Nanobody substitutions against CutA

A loop tyrosine, offering both an aromatic ring and an accessible backbone, marked the binding site on the divalent-cation tolerance protein CutA from Pseudomonadota. Around it lay the end of a helix and strands bearing glutamates and further aromatic side chains.

Target sequence: MGYFHLKSKPIVVLTTCANTGEADEIAITLVEKKLAACVNRVDGLMSTYKWNSKIQQEHEILLIIKTTNKNFEELKKTIQDRTSYALPEIIALPIYKGSAKYIKWLYESLEDGY

Starting nanobody (VHH) sequence: QVQLQESGGGLVQPGGSLRLSCAASGRTEDILAMGWFRQAPGKGREFVASIKWSGSYTDYTDSVKGRFTISRDNAKNTMYLQMNNLKPEDTATYYCARNEGGKPLRDGSSYGHWGQGTQVTVSS

Backbone model:
Amino acid sequence: MGYFHLKSKPIVVLTTCANTGEADEIAITLVEKKLAACVNRVDGLMSTYKWNSKIQQEHEILLIIKTTNKNFEELKKTIQDRTSYALPEIIALPIYKGSAKYIKWLYESLEDGY
Amino acid sequence: QVQLQESGGGLVQPGGSLRLSCAASGRTEDILAMGWFRQAPGKGREFVASIKWSGSYTDYTDSVKGRFTISRDNAKNTMYLQMNNLKPEDTATYYCARNEGGKPLRDGSSYGHWGQGTQVTVSS
């Protein structure tokens, strides 16, 4: 199997955190490591889910992470190492379209190929 | 069947040390984290410490930081709590608990299985 040089694609990664301190530490780390171009922290999230046969409702912090698919695995590991959650939510969505200058900035911030 | 067995409790003088153990059996590949909780008479169960089974993260309640150390031995499927410089306020029944994905780790409702408890008494 030969090597593929896949074009890097912009993605948004969503993850939730237990509190603002954890969220901010993760966000700063991802940007410092050039694993994310930008991380938005969104407070006021209420999550509803079933666990251990009970409906749970938890206040959480949402992180919206702008990055590329090339960074996903290292980004995921970085979050997993720093989150207080044993099974953190980490999901990626493709950026279908973005303004050209913004997408260029995203790639440049990550030192990623065009 | 999932079982959790605590051991290592006892009577100790203030300033002393104890080491608690929690041996897990049954579906041990499903363990994502484990934790210690404690309950003093007349009080609710409170979080003491947790450890992700990967070893990447530990957490402690403020009153035990610097005195207690949580650790694990994955080969034996056993979690430990080393308790140093024990104080009378540490007197409680200590329970181990195992997490298979619930959030957050400080909340007892996130743990699906619990041990029977082991008594720790700190008294002169």
């Amino acid at each position: 199997m030969g090597y593929f040089h896949l074009k890097s694609k912009p993605i948004v990664v969503l993850t939730t955190c237990a509190n603002t301190g954890e969220a901010d530490e993760i966000a700063i780390t991802l940007v410092e490591k050039k694993l994310a171009a930008c991380v938005n922290r969104v407070d006021g999230l209420m999550s509803t889910y079933k666990w251990n046969s009970k409906i749970q409702q938890e206040h959480e912090i949402l992180l919206i992470i702008k990055t590329t698919n090339k960074n996903f695995e290292e980004l995921k590991k970085t979050i997993q190492d720093r989150t207080s959650y044993a099974l953190p939510e980490i999901i990626a969505l493709p950026i279908y379209k973005g303004s050209a200058k913004y997408i260029k900035w995203l790639y440049e911030s990550l030192e990623d190929g065009y | 069947q999932v079982q959790l067995q605590e051991s290592g409790g006892g009577l100790v003088q203030p300033g002393g040390s104890l080491r608690l153990s929690c041996a897990a059996s049954g579906r041990t590949e499903d363990i994502l984290a484990m934790g210690w909780f404690r309950q003093a008479p007349g009080k609710g169960r409170e979080f003491v410490a947790s450890i992700k089974w990967s070893g990447s993260y530990t957490d402690y309640t403020d009153s035990v930081k610097g005195r207690f150390t949580i650790s694990r031995d994955n080969a034996k499927n056993t979690m430990y709590l080393q308790m140093n410089n024990l104080k009378p306020e540490d007197t409680a029944t200590y329970y181990c608990a195992r997490n298979e994905g619930g959030k957050p780790l400080r909340d007892g409702s996130s743990y699906g299985h619990w041990g029977q408890g082991t008594q720790v008494t700190v008294s002169s």

All structures and outcomes here were a computed view of the interface, and none was measured at the bench. Residues are numbered sequentially along each chain, without an antibody numbering scheme.

In the starting model, the binder's CDR2 faced the helix end and the loop after it. Binder K52 hydrogen-bonded to the backbone of target Q80, T83 and Y85 and touched A86, while binder Y57 lay against target R82, T83 and S84. In CDR3, K103 formed a salt bridge with target E60, rested on Y85 and made a backbone hydrogen bond to Y49. Binder L105 met target S84, binder D107 sat near the like charge of target E58, and L32 of CDR1 touched target L87. Each candidate was made from the best design so far, called the working design, and compared with it.

1. Modeling suggested that, upon P104H, the binder gained affinity for the target. The CDR3 proline had only grazed target E58 and Y85, whereas histidine packed against both and hydrogen-bonded to E58. A flat, polar ring plausibly suited a spot bordered by a carboxylate and a tyrosine. Elsewhere, binder S56 gained a hydrogen bond to target D81, binder D107 no longer sat close to target E58, and binder K103 traded its hydrogen bond to target Y49 for packing. P104H was carried forward.

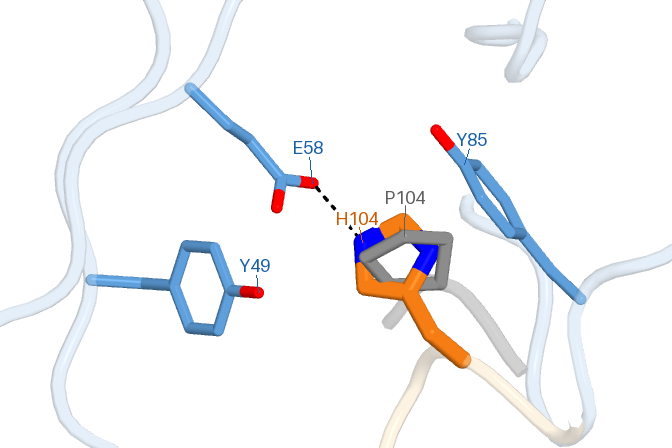
P104H beside target Y49, E58 and Y85, with the old side chain in gray, the new one in orange and target residues in blue. Here and below, any dashes link polar atoms that lie close in one sampled model; the text follows the consensus of the predictions, so the two can differ.

2. Relative to the working design, L105W was predicted to strongly disfavor complex formation. The CDR3 leucine had rested on target A86, and with tryptophan the binder could not be placed reliably. The indole may have been too large to fit so close to the target loop. Leucine stayed.

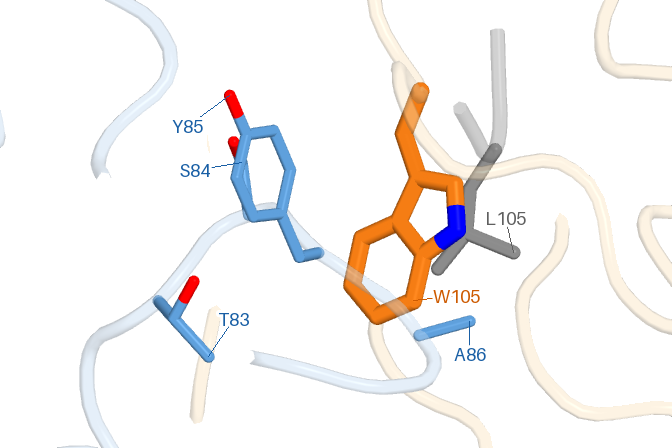
L105W with target T83, S84, Y85 and A86.

3. On the prediction, I called K52R/L105I a loser for binding the target. Arginine reproduced the lysine's hydrogen bonds to the backbone of target Q80, T83 and Y85. Isoleucine kept the contact with target A86 and added packing and a main-chain hydrogen bond at S84. Binder S56 lost its hold on target D81, although binder Y57 now touched that residue. These contacts did not clearly explain the decline, and neither substitution could be blamed alone. Both were dropped.

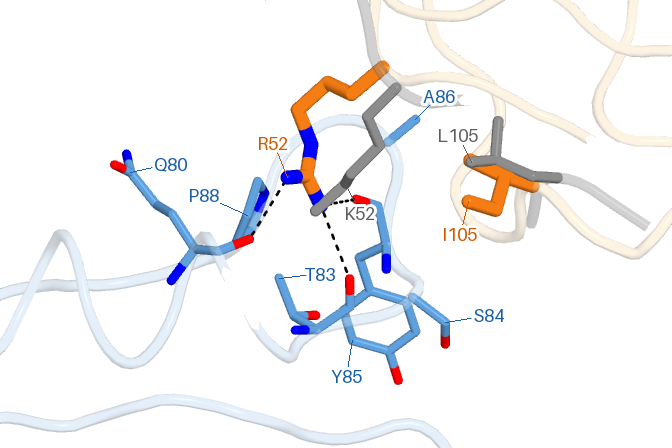
K52R/L105I with target Q80, T83, S84, Y85 and A86.

4. With K103V introduced, the computed affinity of the binder fell sharply. In the working design, this CDR3 lysine formed salt bridges with target E58 and E60, lay against Y49 and Y85, and shared a backbone hydrogen bond with A86. The valine candidate gave no dependable binding geometry. A short, branched, neutral side chain presumably could neither span the tyrosines nor pair with the glutamates. Lysine was retained.

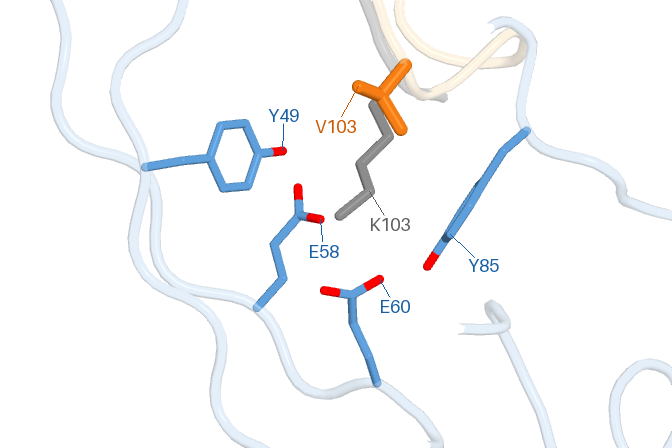
K103V with target Y49, E58, E60 and Y85.

5. Modeling indicated that the binder gained affinity upon S56N. The CDR2 serine had hydrogen-bonded to target D81 and packed against it, while asparagine bonded to D81 through its own backbone. Neighboring binder Y57 picked up contact with target D81, and binder S109 lost a backbone hydrogen bond to target W51. CDR2 may have settled better against the helix end, though the contacts showed no obvious net gain. S56N joined P104H in the working design.

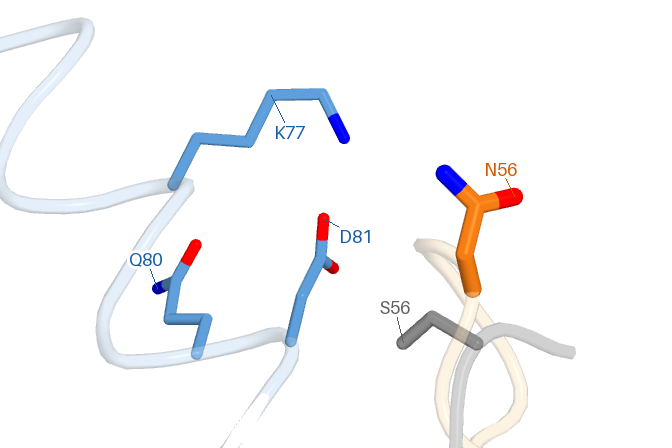
S56N with target K77, Q80 and D81.

6. Compared with the working design, H104K seemed in the model to disfavor complex formation. Histidine had hydrogen-bonded to target E58 and leaned on Y85. Lysine merely lay against E58, forming no salt bridge despite its charge, and binder K103 lost its own bridge to that glutamate. New contacts from binder L32 to target L87 and binder K52 to target T83 apparently did not compensate. Ring shape and hydrogen-bond geometry probably mattered more here than positive charge, and histidine stayed.

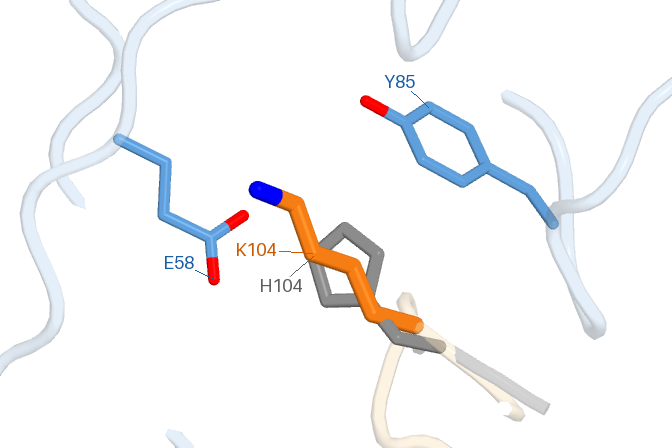
H104K with target E58 and Y85.

7. I counted K103M as a predicted loser for binding. Methionine packed against target Y49 and Y85 and preserved the backbone hydrogen bond with A86, but the salt bridges to E58 and E60 were gone. Beside the heavier loss with valine, this suggested that a long, flexible chain did part of the lysine's job and the charge did the rest. The candidate was set aside.

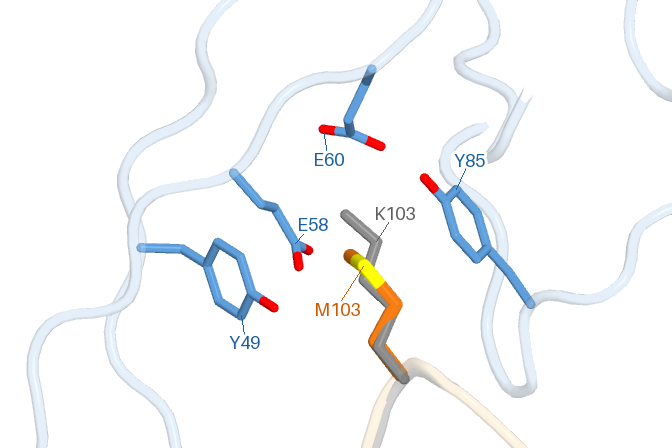
K103M with target Y49, E58, E60 and Y85.

8. With L105D in place, predicted affinity dropped steeply. Leucine had covered target A86, and the aspartate candidate yielded no trustworthy complex. Aspartate is no bulkier than leucine, so the likely problem was putting a charge against a small nonpolar patch on an already acidic site. The working design was unchanged.

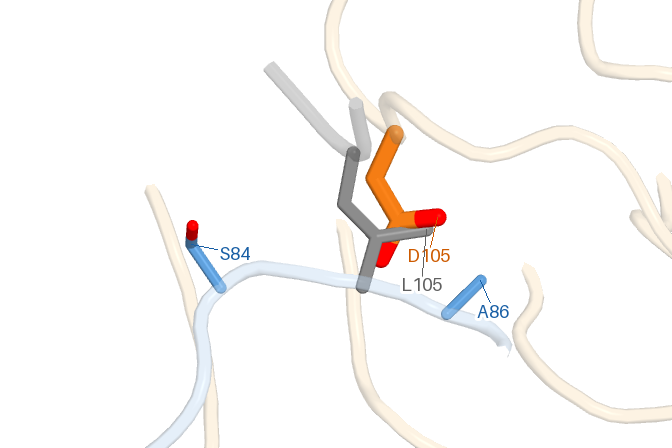
L105D with target S84 and A86.

9. Modeling suggested that upon L105W, now in the background containing S56N, the binder lost much of its affinity. Replacing the leucine that rested on target A86 again left the binder's placement uncertain. The change in CDR2 had apparently made no room for an indole in CDR3, and leucine was kept.

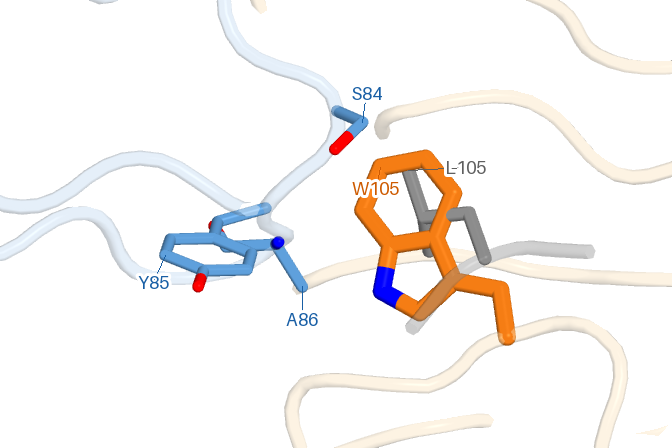
L105W with target S84, Y85 and A86.

10. Relative to the working design, G55N appeared to leave modeled complex formation about the same. The CDR2 glycine had scarcely reached target D81, and asparagine added a hydrogen bond to the backbone of target Q80. At the same time, binder N56 lost its hydrogen bond to target D81 and binder Y57 lost its packing there. The gain and the losses may have canceled, and the substitution was not adopted.

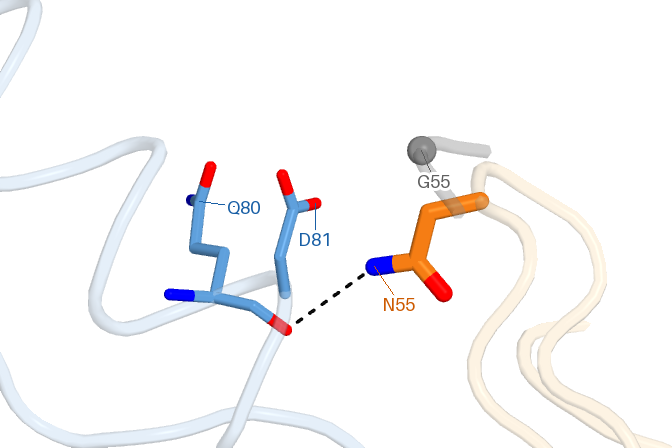
G55N with target Q80 and D81.

11. I called G102I a heavy loser for predicted binding. The CDR3 glycine had made only glancing contact with target W51 and A86, yet with isoleucine no convincing complex emerged. Glycine permits backbone angles that a beta-branched residue strongly resists, so the substitution may have distorted the loop just ahead of binder K103. Glycine stayed.

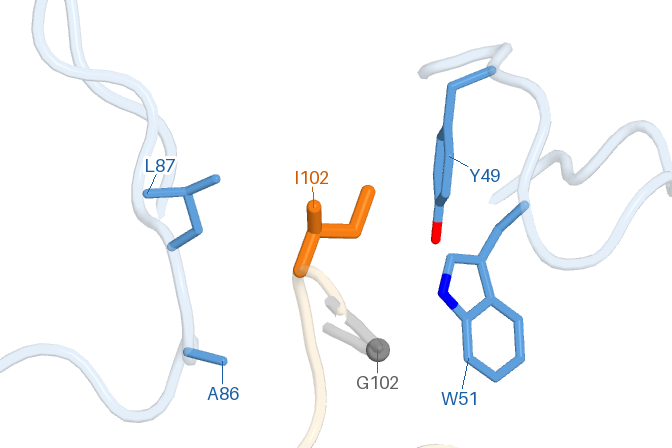
G102I laid onto the earlier design's pose, with target Y49, W51, A86 and L87.

12. With G102Q introduced, the binder's modeled affinity fell. Glutamine packed against target W51 and hydrogen-bonded to it, far more than glycine had done, while binder Y57 lost contact with target D81. The local contacts did not account for the result. As with isoleucine, the cost may have lain in loop conformation, though it was milder with this more flexible side chain. The candidate was dropped.

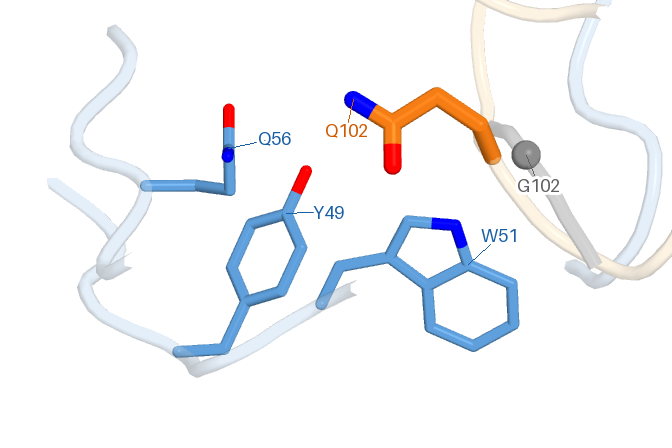
G102Q with target Y49, W51 and Q56.

13. Against the working design, L105Y/S109R was computed to disfavor complex formation by a wide margin. Binder L105 had sat on target A86 and binder S109 had brushed target W51, but neither replacement could be positioned with confidence. A large aromatic residue at 105 recalled the tryptophan candidates, although the arginine's share could not be separated out. Neither substitution was kept.

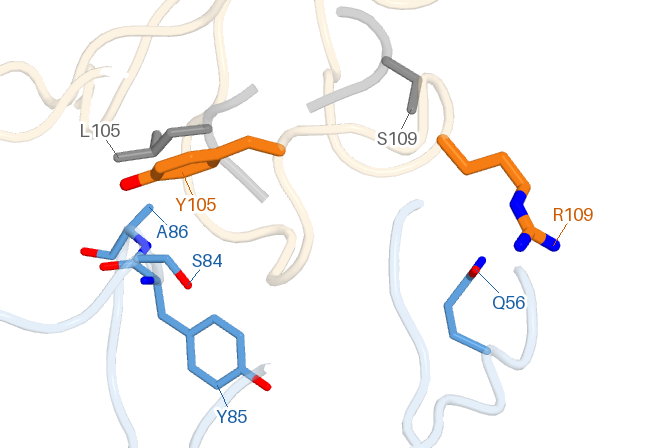
L105Y/S109R with target Q56, S84, Y85 and A86.

14. From the model, I judged H104K/S110L a severe loser for binding. As in candidate 6, lysine gave up the hydrogen bond to target E58 and the contact with Y85, and binder K103 lost its salt bridge to target E58. Leucine packed on target W51, which serine had hardly reached, and binder L32 met target L87. The pair fared worse than H104K alone, so S110L seemed to add a cost in this setting that its contacts did not explain. Both were discarded.

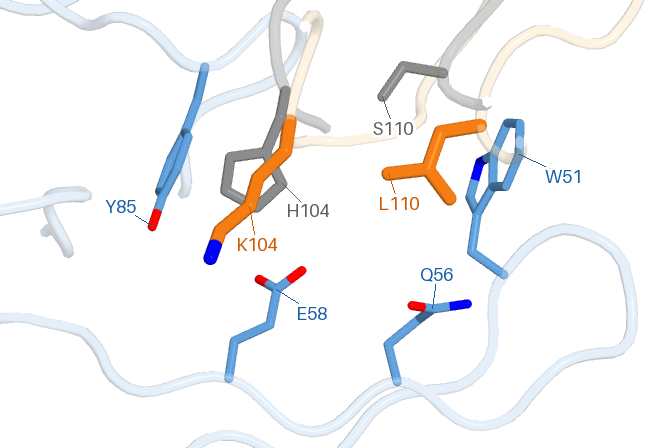
H104K/S110L with target W51, Q56, E58 and Y85.

15. With Y57G/N99I introduced, expected affinity declined. The CDR2 tyrosine had stretched across target D81, R82, T83 and S84, and glycine left only a faint contact with D81. Binder K52 also lost its hydrogen bond to the backbone of target Y85. In CDR3, isoleucine packed on target A86, which asparagine had only skimmed, and binder L105 gained contact with target Y85. Losing the ring plausibly outweighed these additions, but neither substitution was tested alone. The working design stood.

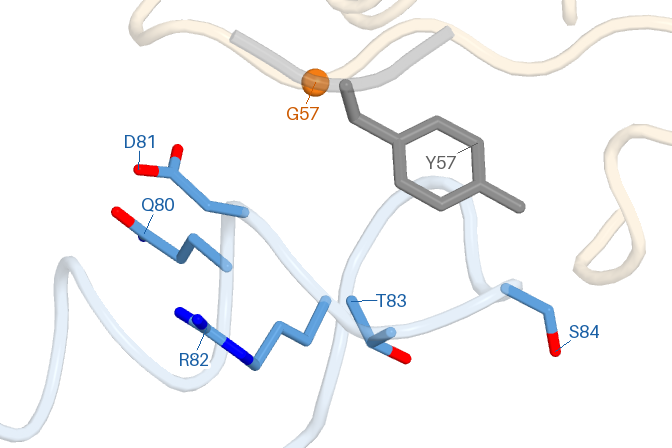
Y57G with target Q80, D81, R82, T83 and S84.

16. Modeling suggested that, upon G55Y/N99L, the binder gained affinity. Where glycine had just grazed target D81, tyrosine lay against K77 and Q80 of the target helix. Leucine turned the asparagine's marginal contact with target A86 into packing, and binder L105 gained contact with target S84. An aromatic ring can cover the methylene groups of lysine and glutamine, and leucine suits an alanine methyl, so either substitution or both could have helped. They entered the working design together.

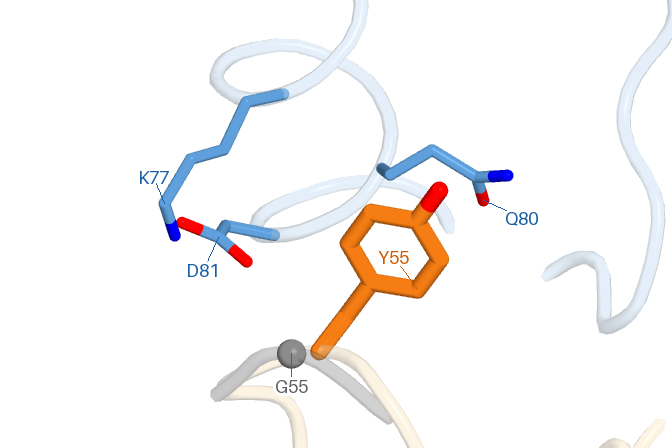
G55Y with target K77, Q80 and D81.

17. Relative to the new working design, G102F was predicted to disfavor complex formation. In place of the glycine's light contact with target W51 and A86, phenylalanine packed on target L87 and formed main-chain hydrogen bonds with A86 and L87. However, binder H104 came away from target Y85, and binder L105 from target S84. This again fitted the idea that a side chain at 102 disturbed the rest of CDR3. Glycine was retained.

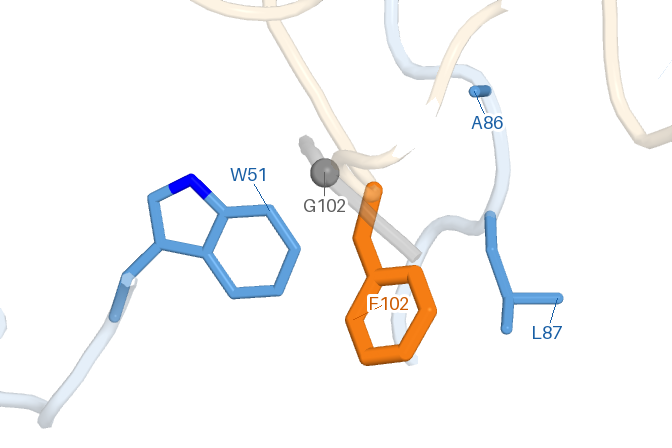
G102F with target W51, A86 and L87.

18. I rated K52R/Y57L a major loser for computed binding. Lysine had hydrogen-bonded to target Q80 and to the backbone of Q80, T83 and Y85, while tyrosine had covered target D81 through S84. With both replaced, the model found no reliable arrangement of the complex. Changing these CDR2 residues together probably undermined the grip on the helix end, though their separate effects were unknown. The candidate was rejected.

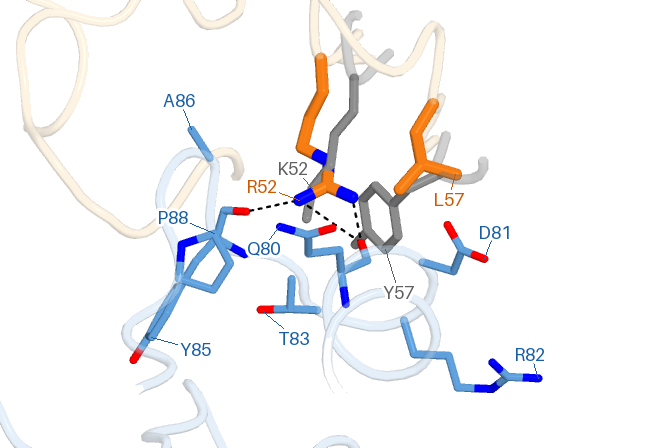
K52R/Y57L with target Q80, D81, R82, T83 and Y85.

19. With K52R/G101A introduced, predicted affinity fell a long way. Arginine kept a hydrogen bond to the backbone of target Q80 and touched A86, but lost the bonds to T83 and Y85. Alanine, like glycine, stayed at the fringe of target W51. Binder N56 lost its bond to target D81, and binder Y57 exchanged packing on target R82 and T83 for a hydrogen bond to the T83 backbone. New contacts from binder L32 and E100 to target W51 hinted that the binder had shifted at the expense of CDR2. Neither substitution was isolated, and neither was kept.

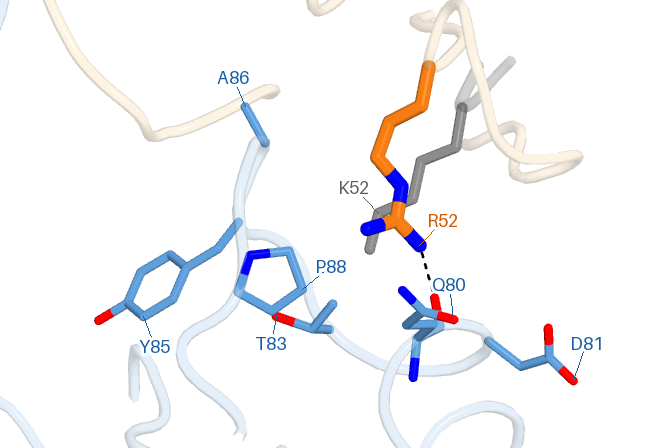
K52R with target Q80, D81, T83, Y85 and A86.

The best design overall was candidate 16, carrying G55Y/S56N/N99L/P104H. It was predicted to bind far better than the starting nanobody, and its interface was modeled with confidence.

Final sequence: QVQLQESGGGLVQPGGSLRLSCAASGRTEDILAMGWFRQAPGKGREFVASIKWSYNYTDYTDSVKGRFTISRDNAKNTMYLQMNNLKPEDTATYYCARLEGGKHLRDGSSYGHWGQGTQVTVSS

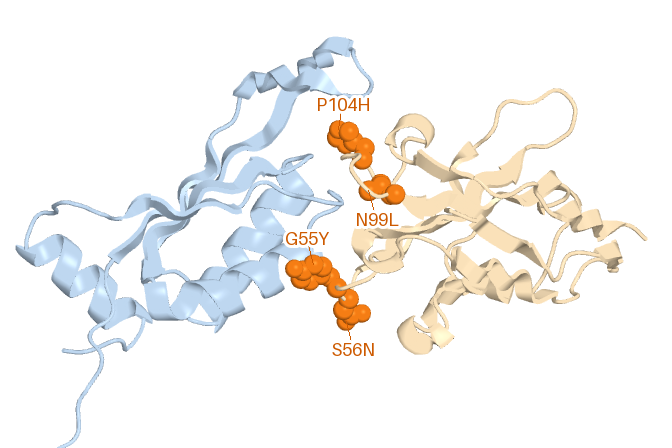
The whole final complex, with the target in pale blue, the binder in pale orange and the side chains that differ from the start as orange spheres.

At CutA's helix end and the adjoining loop, the predictions favored a lysine at binder position 52, donating hydrogen bonds to the backbone of target Q80, T83 and Y85, and a tyrosine at binder 57, lying across target D81 through S84. Every candidate that replaced either did worse, although each also carried another substitution. Asparagine was preferred to serine at binder 56. Tyrosine at binder 55, against target K77 and Q80, was favored jointly with leucine at binder 99, against target A86.

In CDR3, the predictions favored a long, positive side chain at 103, where lysine lay on target Y49 and Y85 and reached E58 and E60. They preferred histidine at binder 104, linking target E58 and Y85, and a medium-sized aliphatic residue, leucine, at binder 105 over target S84 and A86. They argued against removing the charge at 103, placing lysine at 104, putting a large aromatic or an acid at 105, and replacing the glycine at 102. Extra contacts with target W51 never accompanied an improvement, and the designs predicted to bind best were those that kept the hold on the loop around target Y85 and the nearby glutamates.